# Nanobody mutations against a Eubacteriales transposon-transfer assisting protein

Target, the transposon-transfer assisting protein from Eubacteriales: MIEFSPDEKMMILLYSPGTRSGLIAELKMMQSQLMISEKRLLRLSESVLQKLNKMNDAEFEDMDFFE

Starting nanobody (both chains are numbered sequentially): QVQLVESGGGLVQAGDSLRLSCAASGRTSRIGAMAWFRQAPGKEREFVAAITSIGDRAYYADSVRGRFTISKDNAKNTVNLRMNSLKSEDTAIYYCAALIPRRGGRIPSEESYDYWGQGTQVTVSS

Here is the predicted structure of the unmutated complex.
């Protein structure tokens, strides 16, 4: 089972256009604009991207980040 | 549960600078972004600038890009908007807003923001 940390959930909810592929694109675009000093944001987004690549679109759409 | 209080508005002349501040209090841990919107008389409220809680990423409306700078002070839960090179068309009530992240939310969309301040008037005379 793929689990996301609280910060990863925040990132997904902030950047997701609603689809898995759209989120991947948005995160990669954000990464291309990062300053060298933004290492934490780079690491966090890489972790999210690795997890997104391990799931399909249906699994992503079924996930519940709401509390 | 989140309260937002704006300050720093006022009357200035074209070309002047002004700094707006927004202090957030209450249950702030779930705030994903804070933003400034503005509403001029007879117009719809429009997005000005936003900053994310993760990574301090700034977003700007095209009309203010290069003139306005948004920043935040995490220790004080405060977001600031520095407004340089002010124009008469910048005259508006400026509102601070806070977004609780959700699927499909969009940072420049006012519908995505859950908490709003009462607004602070900025008037730019020519």
């Amino acid at each position: 089972m793929i689990e996301f940390s609280p910060d990863e959930k925040m990132m997904i909810l902030l950047y997701s256009p609603g689809t898995r592929s759209g989120l991947i694109a948005e995160l990669k675009m954000m990464q291309s604009q990062l300053m060298i000093s933004e290492k934490r944001l780079l690491r966090l987004s890489e972790s999210v991207l690795q997890k997104l690549n391990k799931m399909n679109d249906a699994e992503f759409e079924d996930m519940d980040f709401f509390e | 549960q989140v309260q937002l209080v704006e300050s720093g508005g006022g009357l200035v002349q074209a070309g002047d600078s002004l700094r707006l501040s927004c202090a957030a209090s209450g249950r702030t841990s779930r705030i994903g972004a804070m933003a400034w919107f503005r509403q001029a008389p007879g117009k719809e409220r429009e997005f000005v600038a936003a900053i994310t809680s993760i990574g301090d990423r700034a977003y700007y409306a095209d009309s203010v890009r290069g003139r306005f700078t948004i920043s935040k002070d995490n220790a004080k839960n405060t977001v600031n908007l520095r407004m340089n090179s002010l124009k008469s068309e910048d005259t508006a009530i400026y509102y601070c807003a806070a977004l609780i992240p959700r699927r499909g939310g969009r940072i420049p969309s006012e519908e995505s923001y859950d908490y709003w301040g009462q607004g602070t008037q900025v008037t730019v005379s020519s």

All structures and binding effects described here come from computational prediction, and none is a laboratory measurement.

## Round 1: S29G

S29G, in the nanobody's CDR1, is predicted to be tolerated. The model cannot place the nanobody reliably on the target with either serine or glycine here, so there are no contacts to compare. The starting design remains the parent sequence.

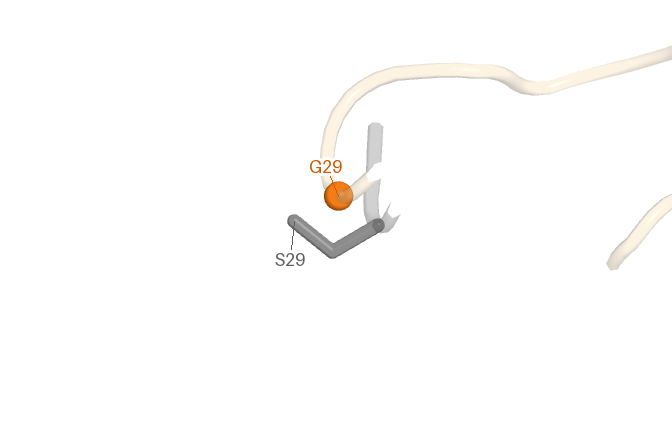
S29G, with no target residue near enough to draw; close-ups show the old side chain in gray, the new in orange and target residues in blue. The close-ups each come from a single predicted structure, whose polar contacts are dashed; a bond that most other predictions lack is treated as absent in the text.

## Round 2: R103F

With R103F in CDR3, the nanobody is expected to be a much stronger binder. The arginine version has no dependable placement, whereas F103 rests against target I12, L13, S16, G18 and F65. This largely nonpolar patch, where a helix gives way to a loop, probably suits a compact ring better than a long, charged side chain. The mutation enters the parent sequence.

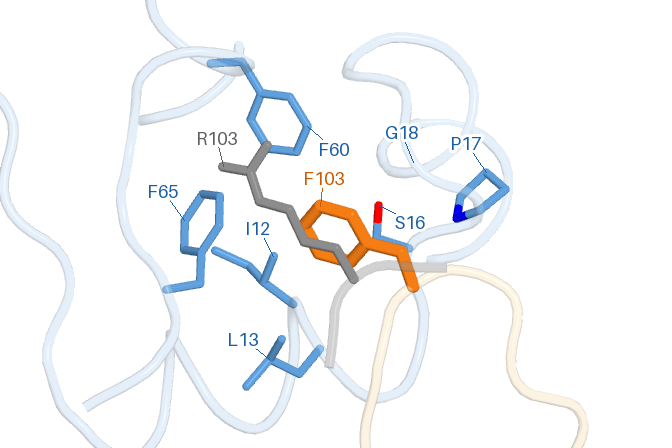
R103F with target I12, L13, S16, G18 and F65.

## Round 3: T52I

The CDR2 mutation T52I is predicted to be neutral. T52 only grazes target L14, while isoleucine packs against L14 and L41, and the nanobody's I54 gains contact with target L41 and L44. The added hydrophobic contact brings no evident benefit, so threonine stays.

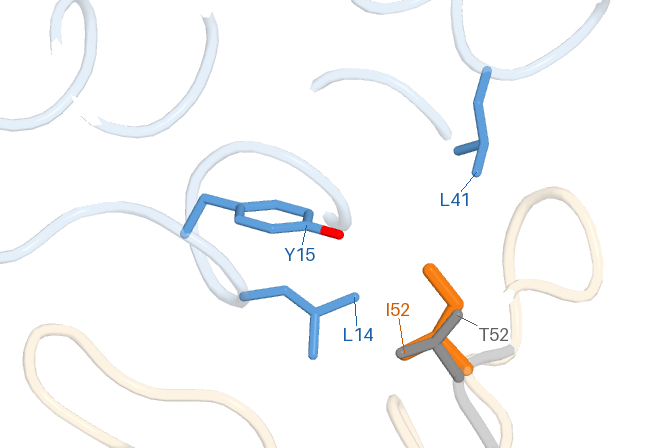
T52I with target L14, Y15 and L41.

## Round 4: G32Y

G32Y in CDR1 is predicted to be severely damaging. G32 lightly touches target M10 and L14, and with tyrosine the model no longer settles on a binding arrangement. Glycine may let the loop approach the target helix too closely to leave room for a ring.

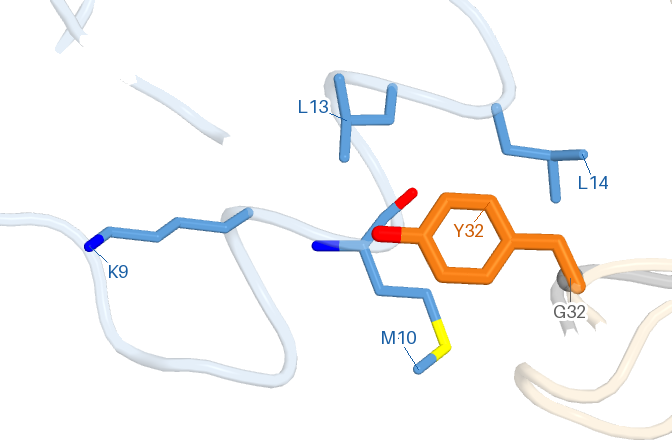
G32Y with target K9, M10, L13 and L14.

## Round 5: G55D

A weaker binder is expected from G55D in CDR2. Glycine makes slight contact with target L41, while aspartate packs against R40 and L41 and hydrogen bonds to the L41 backbone. Meanwhile, the nanobody's R57 loses its hydrogen bond to target Q33. The new contacts may come at the price of a disturbed loop, and glycine is retained.

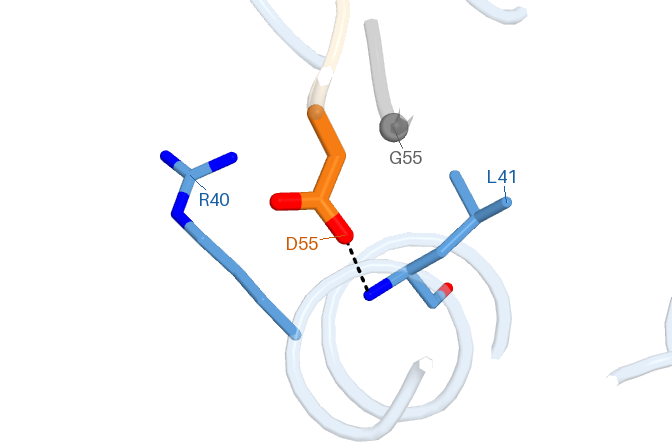
G55D with target R40 and L41.

## Round 6: I54T

I54T, also in CDR2, is predicted to be highly damaging. I54 packs against target M10, and the threonine variant cannot be positioned with confidence. A smaller, more polar side chain presumably covers the methionine poorly, which suggests that this hydrophobic contact helps anchor the loop.

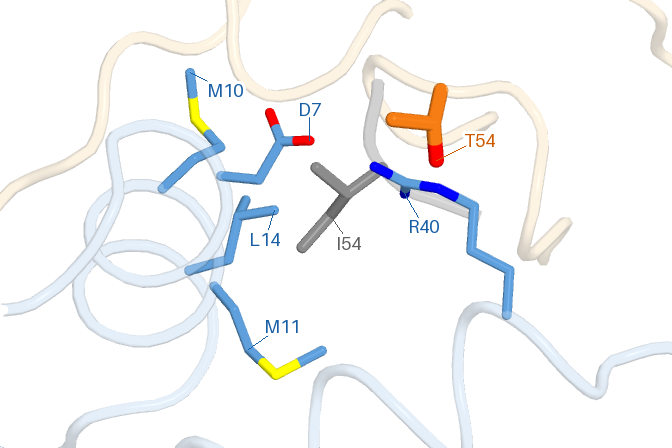
I54T, laid onto the parent's pose, with target D7, M10, M11, L14 and R40.

## Round 7: R30Y

The CDR1 variant R30Y is expected to be a far weaker binder. R30 brushes target M10, F66 and E67, and tyrosine keeps only the light touch on M10. Losing a positive charge near the acidic end of the target chain may contribute, but such faint contacts do not explain the size of the effect.

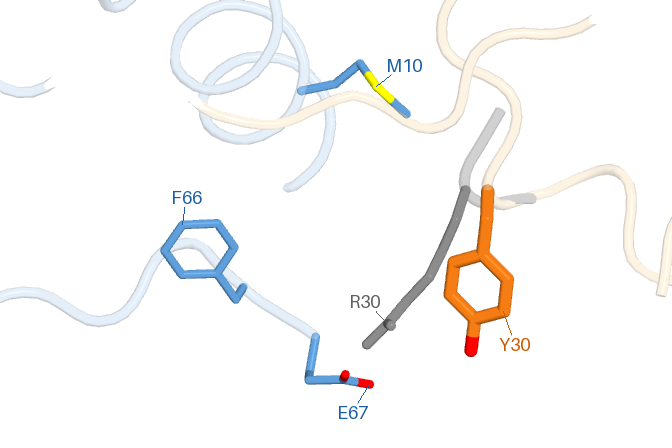
R30Y with target M10, F66 and E67.

## Round 8: R57Y

R57Y in CDR2 is predicted to be tolerated, without gain. R57 hydrogen bonds to target Q33 and lies against L41. Tyrosine bonds to the Q33 backbone and packs against L34, E38 and L41. A ring appears to fit here, though the exchange comes out about even and the parent sequence keeps arginine.

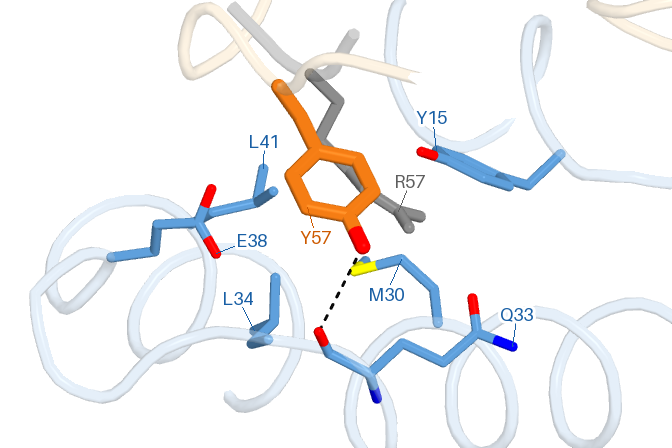
R57Y with target Q33, L34, E38 and L41.

## Round 9: F103G

F103G is predicted to be damaging. The CDR3 ring's packing against target I12, L13, S16, G18 and F65 disappears. Glycine forms a backbone-to-backbone hydrogen bond with target L13, and the nanobody's R102 now meets target F66, but these apparently cannot make up for the vacated patch.

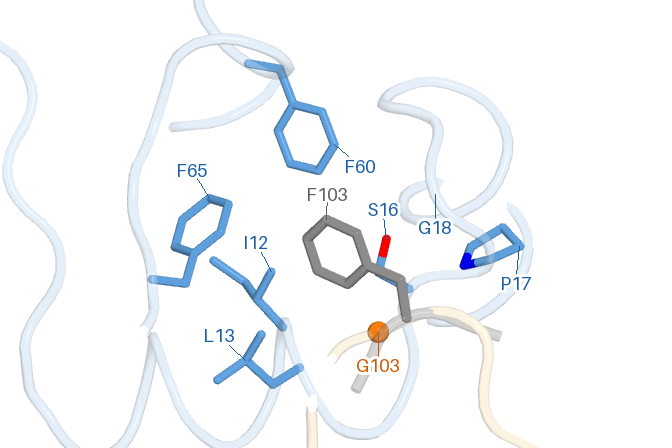
F103G with target I12, L13, S16, G18 and F65.

## Round 10: L99V

L99V in CDR3 is expected to give a weaker binder. Leucine just reaches target L14, whereas the shorter valine has no persistent contact with the target. The lost contact is small, so leucine may also help support the shape of CDR3.

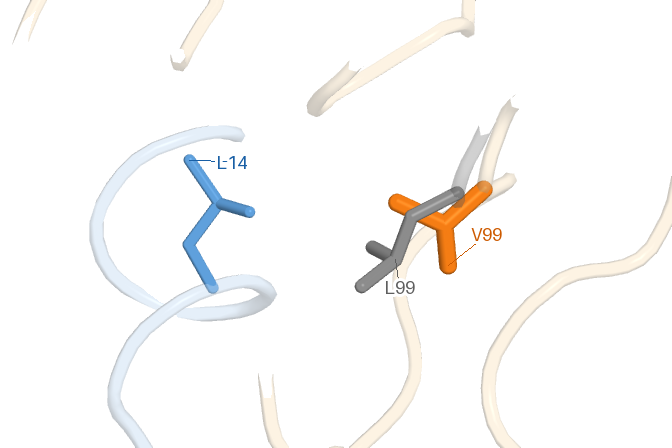
L99V with target L14.

## Round 11: G32V

The CDR1 mutation G32V is predicted to be very damaging. The light contacts of G32 with target M10 and L14 give way to an uncertain placement of the whole nanobody. Since valine fares like the much larger tyrosine, this position probably has little space or needs a backbone conformation that glycine adopts readily.

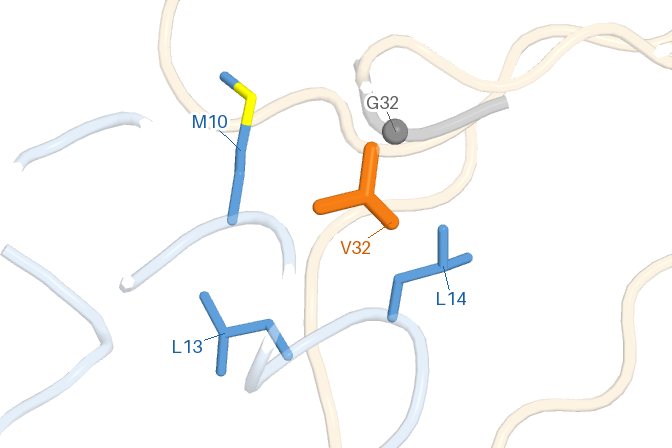
G32V with target M10, L13 and L14.

## Round 12: R102P

Placing R102P in CDR3 yields what is expected to be a much weaker binder. R102 has only marginal contact with target L13, yet the proline variant finds no reliable binding mode. Proline removes the backbone NH and restricts the chain directly after the nanobody's P101, which may distort the segment that presents F103.

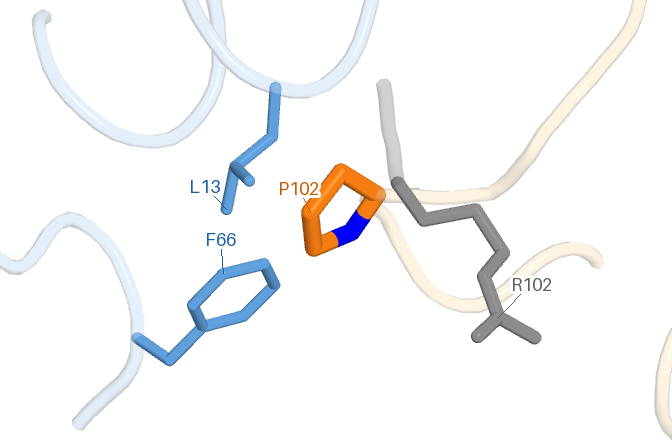
R102P, laid onto the parent's pose, with target L13 and F66.

## Round 13: A58T

A58T in CDR2 is predicted to make no appreciable difference. Neither alanine nor threonine stays in contact with the target. The neighboring R57 gains a hydrogen bond to target Y15 without evident benefit, and the mutation is not carried forward.

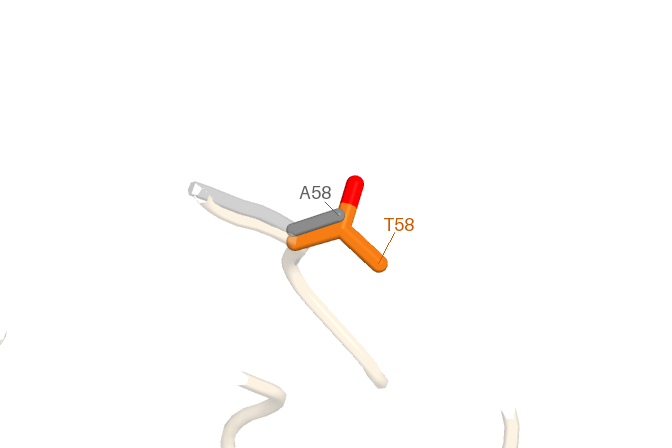
A58T, with no target residue near enough to draw.

## Round 14: F103W

F103W is predicted to be strongly damaging. Phenylalanine sits against target I12, L13, S16, G18 and F65, but tryptophan leaves CDR3 and the rest of the nanobody without a convincing placement. Both residues are aromatic, so the likely obstacle is the bulk of the double ring.

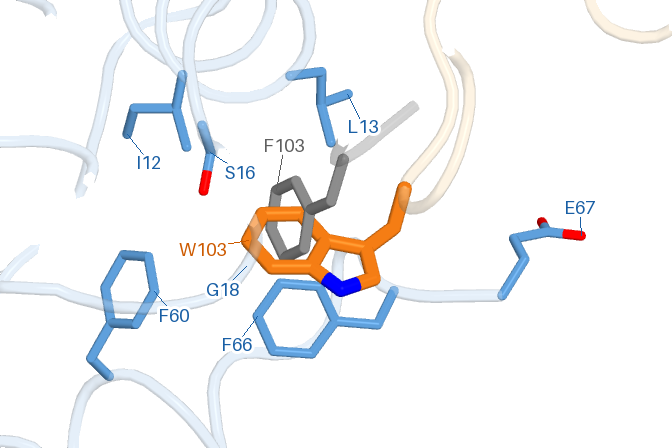
F103W with target I12, L13, S16, G18 and F60.

## Round 15: F103Q

F103Q is predicted to be tolerated, on a par with the parent sequence. Glutamine gives up the contacts with target I12, L13 and F65, but packs against S16, G18 and F60 and hydrogen bonds to S16. Alongside the arginine, glycine and tryptophan results, this suggests that the site prefers a medium-sized, uncharged side chain, which need not be aromatic. Phenylalanine is kept.

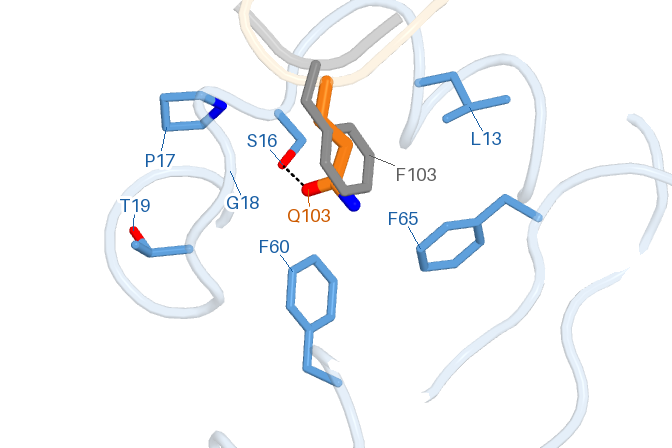
F103Q with target L13, S16, G18, F60 and F65.

## Round 16: R57H

R57H in CDR2 is predicted to be advantageous. Histidine trades arginine's hydrogen bond to target Q33 for one to E38, and extends the packing from L41 to L34 and E38. Elsewhere, the nanobody's T52 and I107 now pack against target L14, and R102 forms a backbone-to-backbone hydrogen bond with target L13. Tyrosine packs against the same residues as histidine without a gain, so the benefit may come from the E38 bond or from a smaller ring letting the whole interface settle closer. The mutation joins the parent sequence.

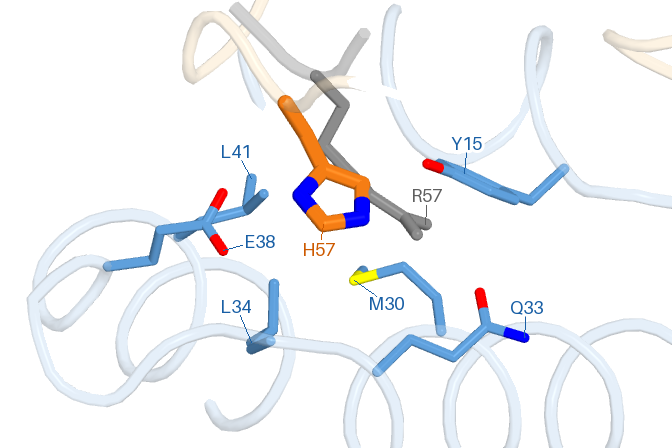
R57H with target Q33, L34, E38 and L41.

## Final design: R103F/R57H

The best design carries R103F/R57H and is expected to be a far stronger binder than the starting nanobody, although confidence in its modelled interface is only moderate.

Final sequence: QVQLVESGGGLVQAGDSLRLSCAASGRTSRIGAMAWFRQAPGKEREFVAAITSIGDHAYYADSVRGRFTISKDNAKNTVNLRMNSLKSEDTAIYYCAALIPRFGGRIPSEESYDYWGQGTQVTVSS

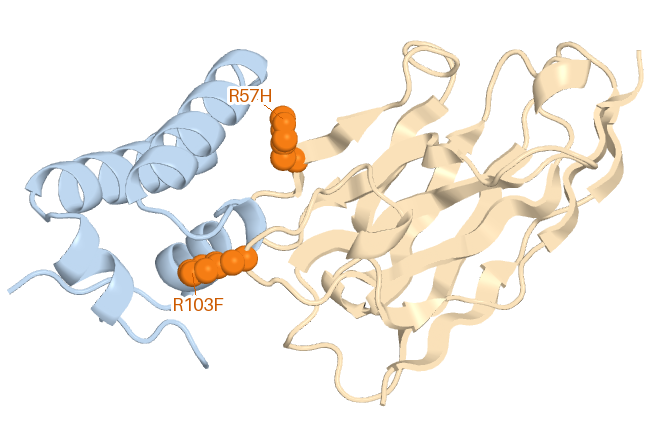
The final complex, with the target in pale blue, the nanobody in pale orange and the R103F/R57H side chains as orange spheres.

## What the predictions favor

The predictions favor nonpolar cover for the target helix bearing M10, L13 and L14. In CDR3, P101 packs against these residues and I107 against target L14 and Y15. In CDR2, T52 meets target L14, and I54, which appears to need its hydrophobic bulk, covers target D7 and M10.

At nanobody position 103, a medium-sized, uncharged residue is preferred for the patch around target S16 and G18, with phenylalanine and glutamine about equal. At position 57, histidine is the best residue tried, packing near target L34 and L41 and bonding to E38. Further hydrogen bonds link nanobody Y59 to target Y15, and the backbones of nanobody R102 and G104 to those of target L13 and S16.

On the nanobody, the predictions argue against arginine, tryptophan or glycine at 103, proline at 102, tyrosine or valine in place of G32, and aspartate in place of G55. They also favor keeping R30, I54 and L99. Lightly touching residues can matter greatly in these models, while extra contacts alone, as with T52I and G55D, do not ensure stronger predicted binding.